# Fitting a minibinder to a helix and loops of a NUDIX hydrolase

A surface that mixes charged side chains, small hydrophobic patches and exposed backbone poses a chemical problem: a partner must cover the nonpolar atoms while compensating any polar groups it takes out of water. A helical minibinder faced such a site on a bacterial hydrolase of the NUDIX family. All structures and binding effects described here were computed, and none was measured.

Target sequence: MIKSTVCYLIRDGKWLMLLRNKKQHDLNYGKWIGIGGKLKKEETPYECMVREVTEETGYLVQSAQYCGVIHFHYNHHEDEEIYVYQSNDYVGTLQECNEGTLAYISQNEVLDLELWEGDRIFLEKMFRNEIPFSIRLYYDENETLIKSEVKEANTNE

Starting binder sequence: SEERRRELRRLLEELEARKKAVMELYKRYQAATGGSAGRDKDLVQAIVDSVLATHAVRQRIEDVLR

Structure prediction before any mutation:
């Protein structure tokens, strides 16, 4: 089981997105994703999220909101749990990213990007503040979403 | 209650001190990277630890406000 994080940095109605365009063997090559990466041994998701944002963007996240978990299933890929965060509480100066091209994208335009098909499902929930979520996504060998399962992780009331 | 208000003031002062400490570490990181993000892993880890400490103070403030 691979464990990873993704964080969407939001400011002035725009979402910081990363086009993965540097390495052709990258699973995400040609896709726009949030900022994140794999957990290190004994690292918590929150620690990983802060580290990855600092390393990939140069920004300092001061606080972030947990949005949910994605269980990613892609044929011949090890299963992955992705912990999703968002933040509008960050400072600093954006730096170049070795993983790809960073750009702020207006919220109304995010769903027009070349995304993993299943990302639209949880991004729409984030737009509507329907968090936290637990979503299972199944892709075939052609990166086509063939099944999705959405569960409300509503344990706090 | 006056006891609750005093504790909250103490926590808010601690929060500001920790935010300042995080910013000092971050300024060192910016100076050290020179546009090459992620090069100083020890400094990045220090920043992560400092952000977590700040997060913990925020949680204590929320607990007092309940």
């Amino acid at each position: 089981m691979i464990k990873s994080t993704v964080c969407y940095l939001i400011r002035d109605g725009k979402w910081l997105m990363l086009l993965r365009n540097k390495k052709q063997h990258d699973l995400n090559y040609g896709k726009w994703i949030g900022i994140g990466g794999k957990l290190k041994k004994e690292e918590t998701p929150y620690e990983c999220m802060v580290r990855e944002v600092t390393e990939e963007t140069g920004y300092l996240v001061q606080s972030a909101q947990y949005c949910g978990v994605i269980h990613f299933h892609y044929n011949h890929h090890e299963d992955e749990e992705i912990y999703v965060y968002q933040s509008n509480d960050y400072v600093g100066t954006l730096q170049e990213c070795n993983e790809g091209t960073l750009a702020y994208i207006s919220q109304n335009e995010v769903l027009d990007l070349e995304l993993w098909e299943g990302d639209r499902i949880f991004l729409e929930k984030m737009f509507r503040n329907e968090i936290p979520f637990s979503i299972r996504l199944y892709y075939d060998e052609n990166e086509t979403l063939i099944k999705s399962e959405v569960k409300e992780a509503n344990t706090n009331e | 209650s006056e006891e609750r208000r005093r504790e909250l003031r103490r926590l808010l002062e601690e929060l500001e001190a920790r935010k300042k400490a995080v910013m000092e570490l971050y300024k060192r990181y910016q100076a050290a990277t020179g546009g090459s993000a992620g090069r100083d892993k020890d400094l990045v880890q220090a920043i992560v630890d400092s952000v977590l400490a700040t997060h913990a103070v925020r949680q204590r403030i929320e607990d007092v406000l309940r």

The binder's first helix lay mainly against target loops, and its second mainly against a target helix. Each design made replacements in the running best, initially the starting binder.

## The rim and the target helix

The first design combined K19I/M23V/A37V/R58F. Binder K19 had grazed target Q62, M23 had rested on target V91, and A37 had brushed target T54, E55, Q95 and E96. Binder R58 had touched target S63 and hydrogen-bonded to the Q62 backbone. Computed binding went down. F58 kept no stable contact and V23 lost the packing on V91. These losses may have outweighed new hydrogen bonds elsewhere, though no replacement was isolated.

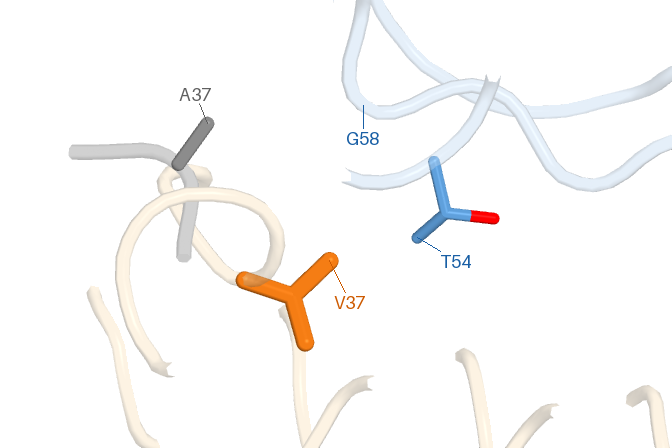
Binder A37V near target T54 and G58, with the old binder laid onto the new pose, the old side chain gray, the new one orange and target residues blue. These views use one predicted model apiece and draw its polar contacts as dashes; the description keeps to bonds found in a majority of the models.

K20R/L52V changed a first-helix lysine with no lasting target contact and a second-helix leucine lying against target E47. The predicted gain was large, and this became the running best. R20 still had no steady partner and V52 still met E47, so the contacts explained neither the gain nor which replacement produced it.

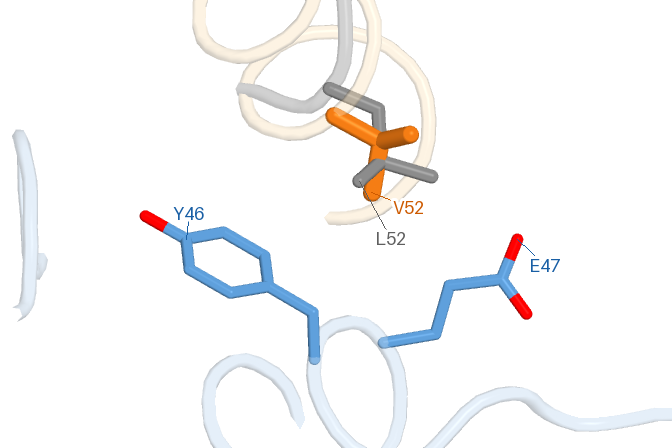
Binder L52V beside target Y46 and E47.

## The first helix and the target loops

V22A trimmed a valine that had packed against target L60. Computed binding went up, and the replacement was kept. Alanine only skimmed L60, so the benefit may have come from its stronger preference for a helix, or from room for neighbouring residues to settle.

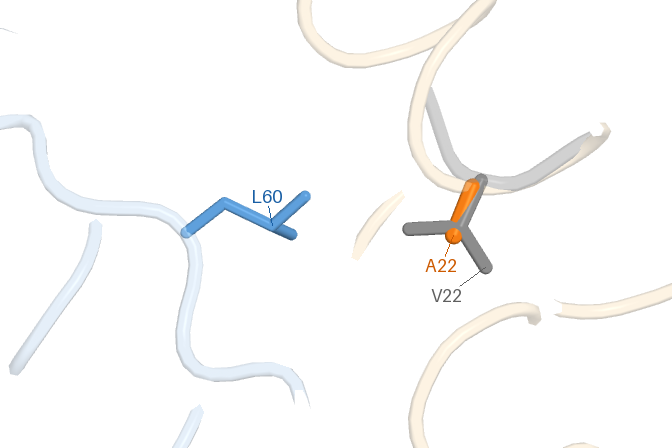
Binder V22A beside target L60.

Y26F removed the hydroxyl from a tyrosine that had hydrogen-bonded to the target G58 backbone and lain across G58, Y59, L60 and G92. The design scored below the running best. Phenylalanine kept that packing and added target V91, which pointed to the missing hydrogen bond as the likely cost.

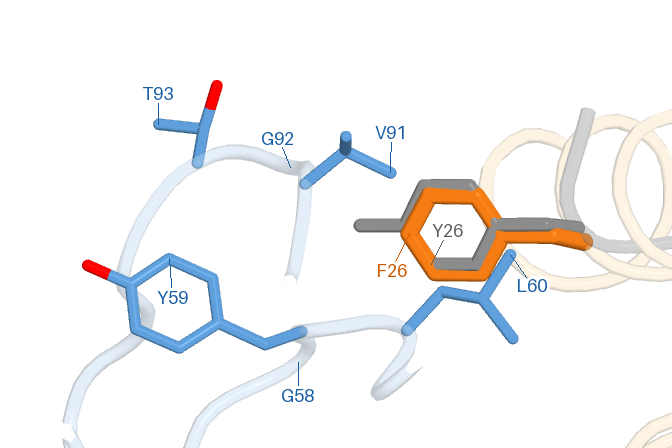
Binder Y26F among target G58, Y59, L60, V91, G92 and T93.

Q30R/T33V/S36G/R39K altered the end of the first helix and the following loop. Binder Q30 had lightly touched target G92 and T93, while the others had no regular partners. The predicted effect was positive, and all four were carried forward. R30 hydrogen-bonded to the backbones of target G58 and T93 and to the T93 side chain, and K39 to the target E55 backbone. Binder V33 grazed target Q95, and binder V44 gained packing against E55. Long, basic side chains suit exposed carbonyl oxygens, so the new bonds plausibly helped, although the credit could not be divided.

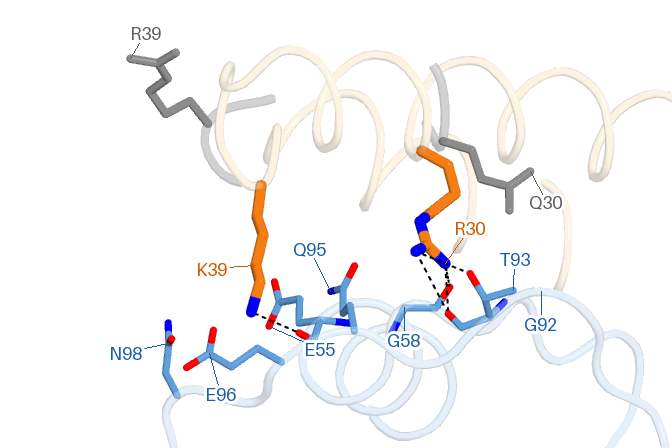
Binder Q30R/R39K near target E55, G58, T93 and Q95.

Y26I put a branched aliphatic residue in place of the tyrosine bonded to target G58 and spread over the adjoining loops. The predicted loss was large. No reliable bound arrangement emerged, perhaps because isoleucine offered neither a broad ring nor a hydroxyl.

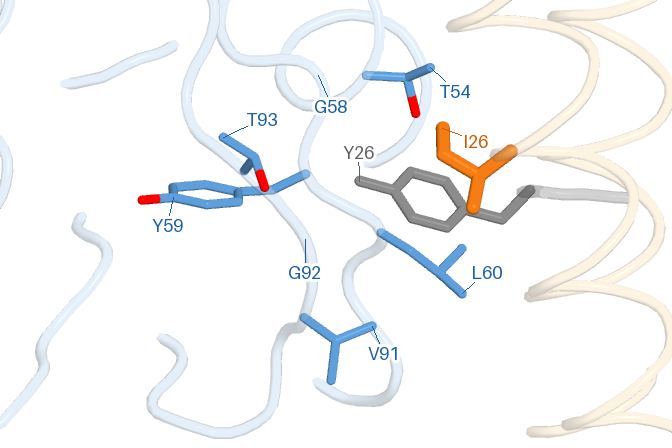
Binder Y26I with target G58, Y59, L60 and G92.

Y26A/H55F shortened the same tyrosine and replaced a second-helix histidine resting on target Y46. Computed binding fell sharply. F55 still met Y46, but A26 retained only target L60, and binder R30 lost its hydrogen bonds to target G58 and T93. The tyrosine may therefore have helped position R30, though H55F could also have contributed to the loss.

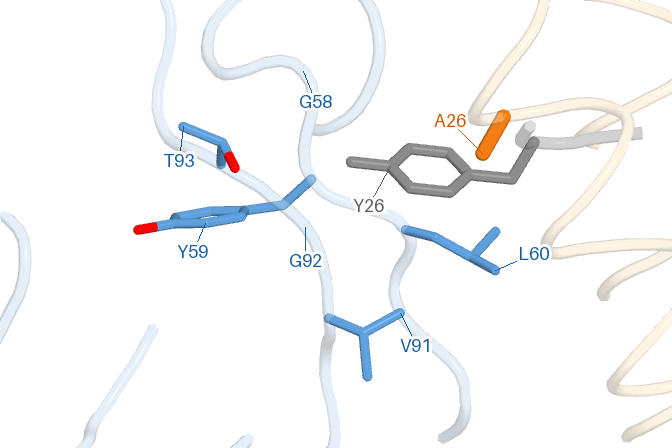
Binder Y26A facing target G58, Y59, L60 and G92.

## The second helix and the outlying surface

V44M/V52L lengthened two binder valines, the first seated against target R51, T54 and E55, the second against target E47. The design scored far below the running best. M44 kept R51 and T54 but lost E55, while L52 stayed on E47. Binder K39 lost its backbone bond and packing thinned elsewhere, despite additions that included a salt bridge from binder R58 to target D89. Methionine may have shifted the fit, but the design also undid part of the earlier K20R/L52V pair.

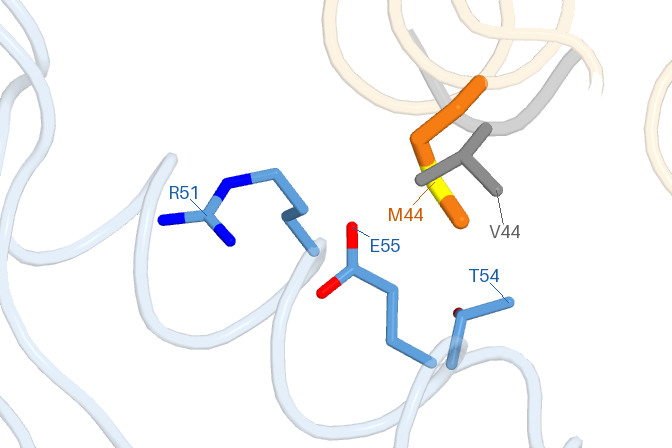
Binder V44M against target R51, T54 and E55.

D63R reversed a charge near the binder's C terminus, where aspartate had made no sustained target contact. Computed binding was essentially unchanged, and the running best was retained. Arginine found no partner either, probably because it lay too far from the target.

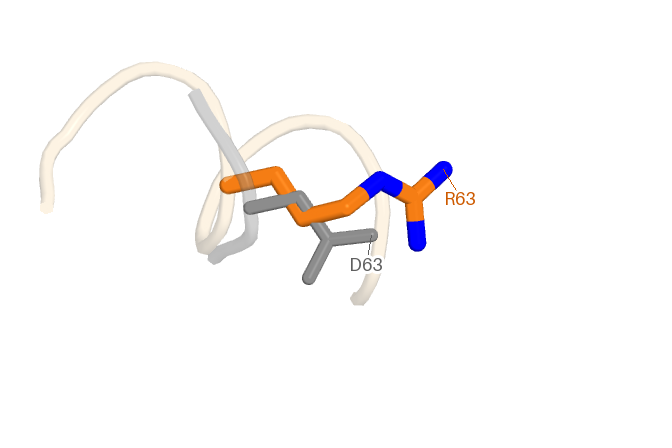
Binder D63R, with no target residue close enough to draw.

R20Q neutralized a first-helix arginine that had no stable hold on the target. The predicted effect was neutral, and R20 stayed. Glutamine was equally unengaged. This indifference hinted that L52V had driven the earlier paired gain, without proving it.

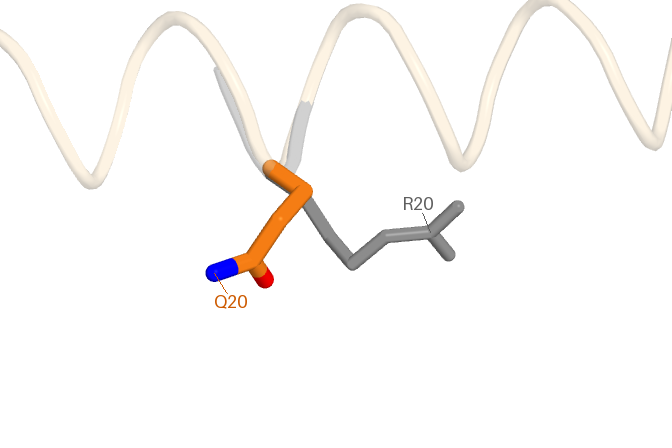
Binder R20Q, with no target residue near enough to show.

V44A cut back the valine lying against target R51, T54 and E55. It was predicted to diminish binding greatly. Alanine kept none of these contacts steadily. Even charged and polar side chains offer carbon surfaces for packing, and a lone methyl group was probably too short to reach them.

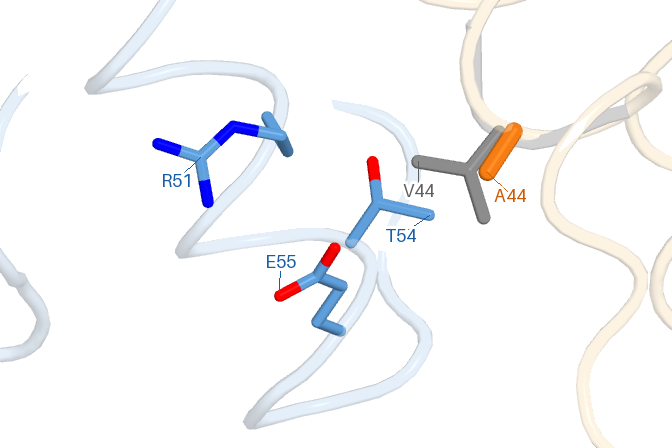
Binder V44A opposite target R51, T54 and E55.

V48S placed a hydroxyl one turn along, where binder valine had nestled among target E47, V50 and R51. Computed binding dropped steeply. Serine hydrogen-bonded to the E47 backbone and still touched V50, but the new bond apparently could not repay the lost nonpolar packing against E47 and R51.

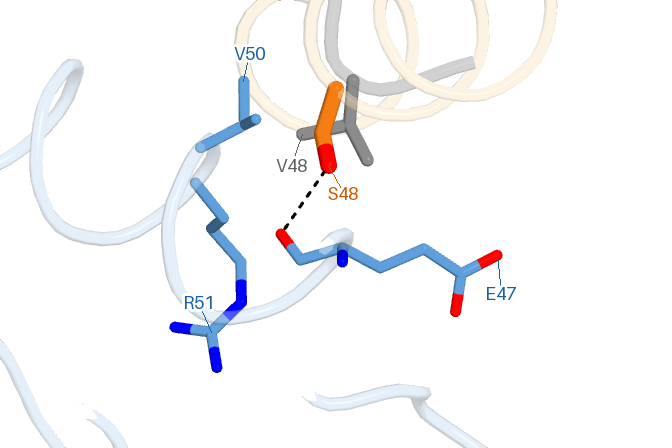
Binder V48S among target E47, V50 and R51.

M23I/V48L enlarged that same valine and replaced a first-helix methionine that by now rested on target L60. The predicted effect was strongly negative. The binder could not be placed with confidence, leaving no contacts to interpret. Leucine may have fitted poorly against the target helix, but it was not tested alone.

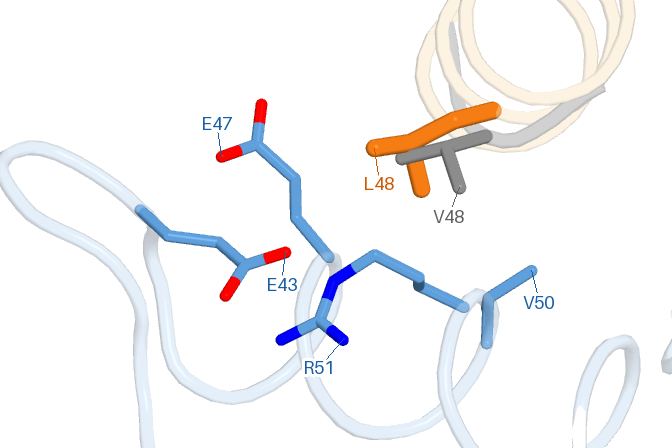
Binder V48L near target E43, E47, V50 and R51.

## The flanks of the first helix

K19R/Y29F changed a lysine that had brushed target Q62 and a tyrosine lying on target T54. The design scored about level with the running best and was not adopted. R19 packed against Q62, hydrogen-bonded to it through its own backbone and formed a salt bridge with target D89. F29 kept T54, suggesting that this hydroxyl was dispensable. Binder A22 and M23 gained packing, but R30 lost its bond to the target T93 side chain and V44 lost target E55, so the changes may have cancelled.

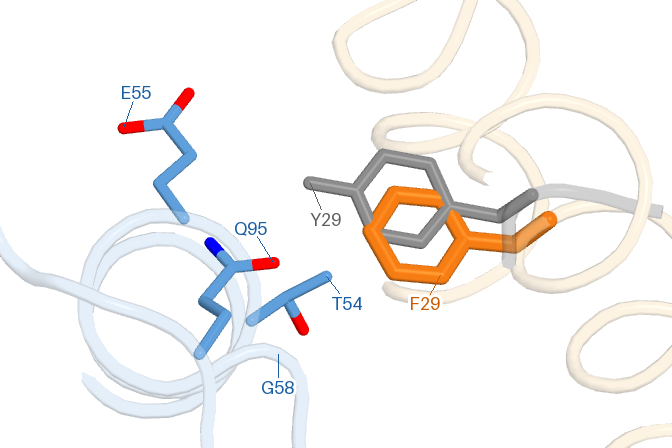
Binder Y29F beside target T54, E55, G58 and Q95.

M23F substituted a ring for the methionine on target L60. Computed binding held steady, and methionine was retained. Phenylalanine reached both L60 and target V91, suggesting that this position had room for extra bulk but little use for it.

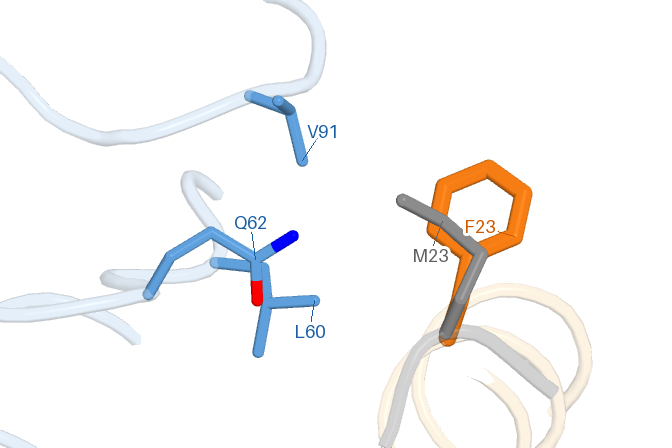
Binder M23F beside target L60, Q62 and V91.

In M23I/L25V/G36S/H55D, the original methionine had touched target L60 and the histidine target Y46, while binder L25 and G36 had lacked steady partners. There was no clear predicted gain or loss, and the running best stood. I23 only grazed target L60 and Q62, and D55 stayed against Y46. Binder K39 lost its bond to target E55 and V52 its contact with target E47, so neither seemed essential here. The tolerance of M23I also cast suspicion on V48L in the earlier pair.

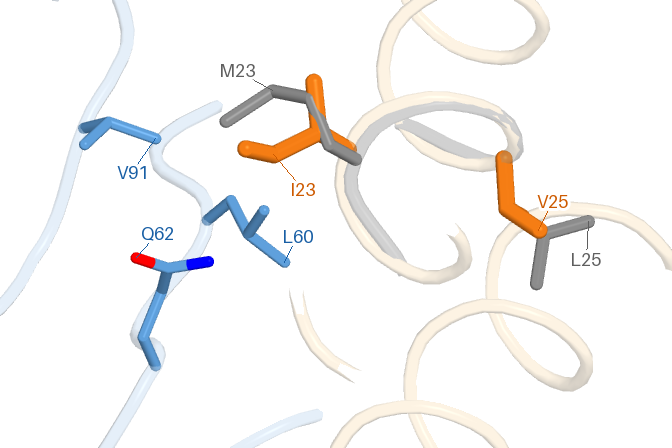
Binder M23I/L25V near target L60, Q62 and V91.

## The centre of the interface

V48I added a carbon to the valine set among target E47, V50 and R51. It was predicted to diminish binding. Isoleucine kept E47 and R51 but lost V50, and binder V52 came away from E47, although binder R58 gained a salt bridge with target D89. Together with the serine and leucine designs, this suggested a nonpolar seat closely matched to valine.

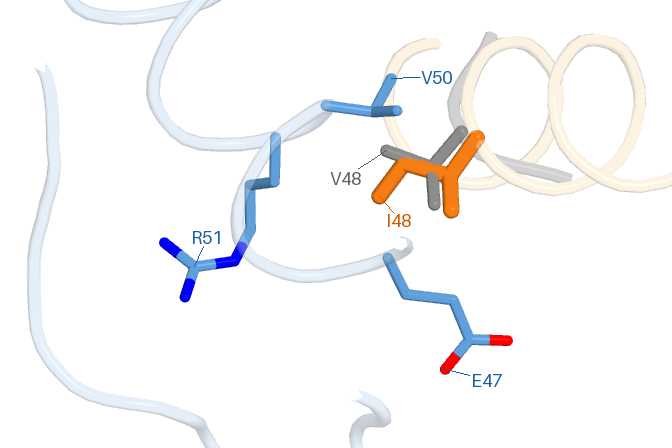
Binder V48I against target E47, V50 and R51.

A22R/Y26D/R30I/V51Y involved both helices. Binder A22 had skimmed target L60, Y26 and R30 had hydrogen-bonded to the target loops, and V51 had leaned on target V50. Computed binding went far down. No dependable model of the complex resulted. Removing both loop-binding side chains was a plausible cause, especially as aspartate would be a poor partner for a backbone carbonyl, but the individual effects were unresolved.

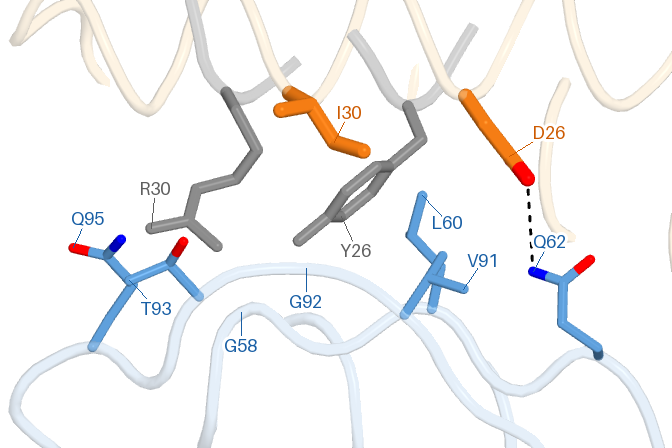
Binder Y26D/R30I with target G58, L60, G92 and T93.

V51I/V52Y enlarged neighbouring binder valines that had touched target V50 and E47, respectively. The design scored about the same as the running best and was not kept. Both contacts survived, with I51 also reaching target L60 and Y52 target Y46, while binder V44 lost target T54. The tolerance of tyrosine argued against a simple rule that position 52 had to be small.

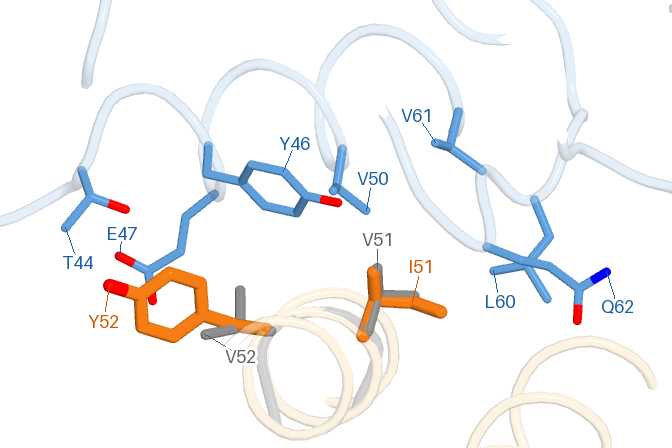
Binder V51I/V52Y near target Y46, E47, V50 and L60.

## The whole interface

The best design carried K20R/V22A/Q30R/T33V/S36G/R39K/L52V. Its computed binding was far above that of the starting binder, and its interface was modelled with confidence.

Final binder sequence: SEERRRELRRLLEELEARKRAAMELYKRYRAAVGGGAGKDKDLVQAIVDSVVATHAVRQRIEDVLR

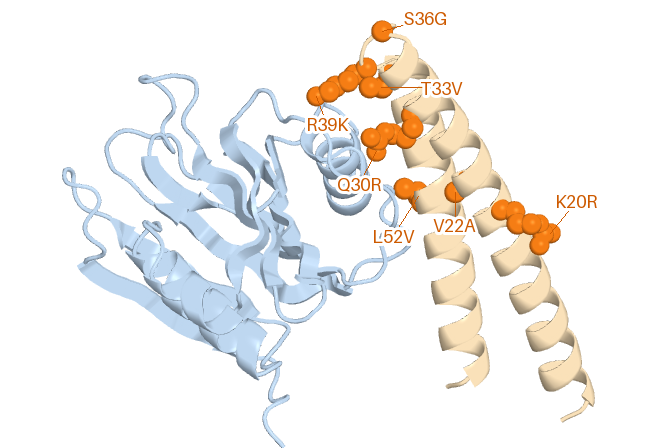
The final complex, with the target pale blue, the binder pale orange and side chains that differ from the start as orange spheres.

Against the target loops, the predictions favored tyrosine at binder position 26, its ring covering the surface and its hydroxyl bonding to the target G58 backbone. They also favored alanine over valine at 22. Arginine at 30 and lysine at 39 supplied further bonds to the target backbone, although their benefit was seen only within a group of replacements.

Against the target helix, the predictions favored valine at binder positions 44 and 48, where compact nonpolar side chains met a largely polar surface. At 52, valine appeared preferable to leucine, on the evidence of paired replacements. Binder positions 23, 29, 51 and 55 accepted some variation, and changing the charge at 20 or 63 made little predicted difference.

The changes to avoid were removing the hydroxyl or ring at 26, shortening 44 (and possibly lengthening it), and making 48 either polar or larger. Added contacts, even salt bridges, brought no predicted gain when they came at the expense of this central fit.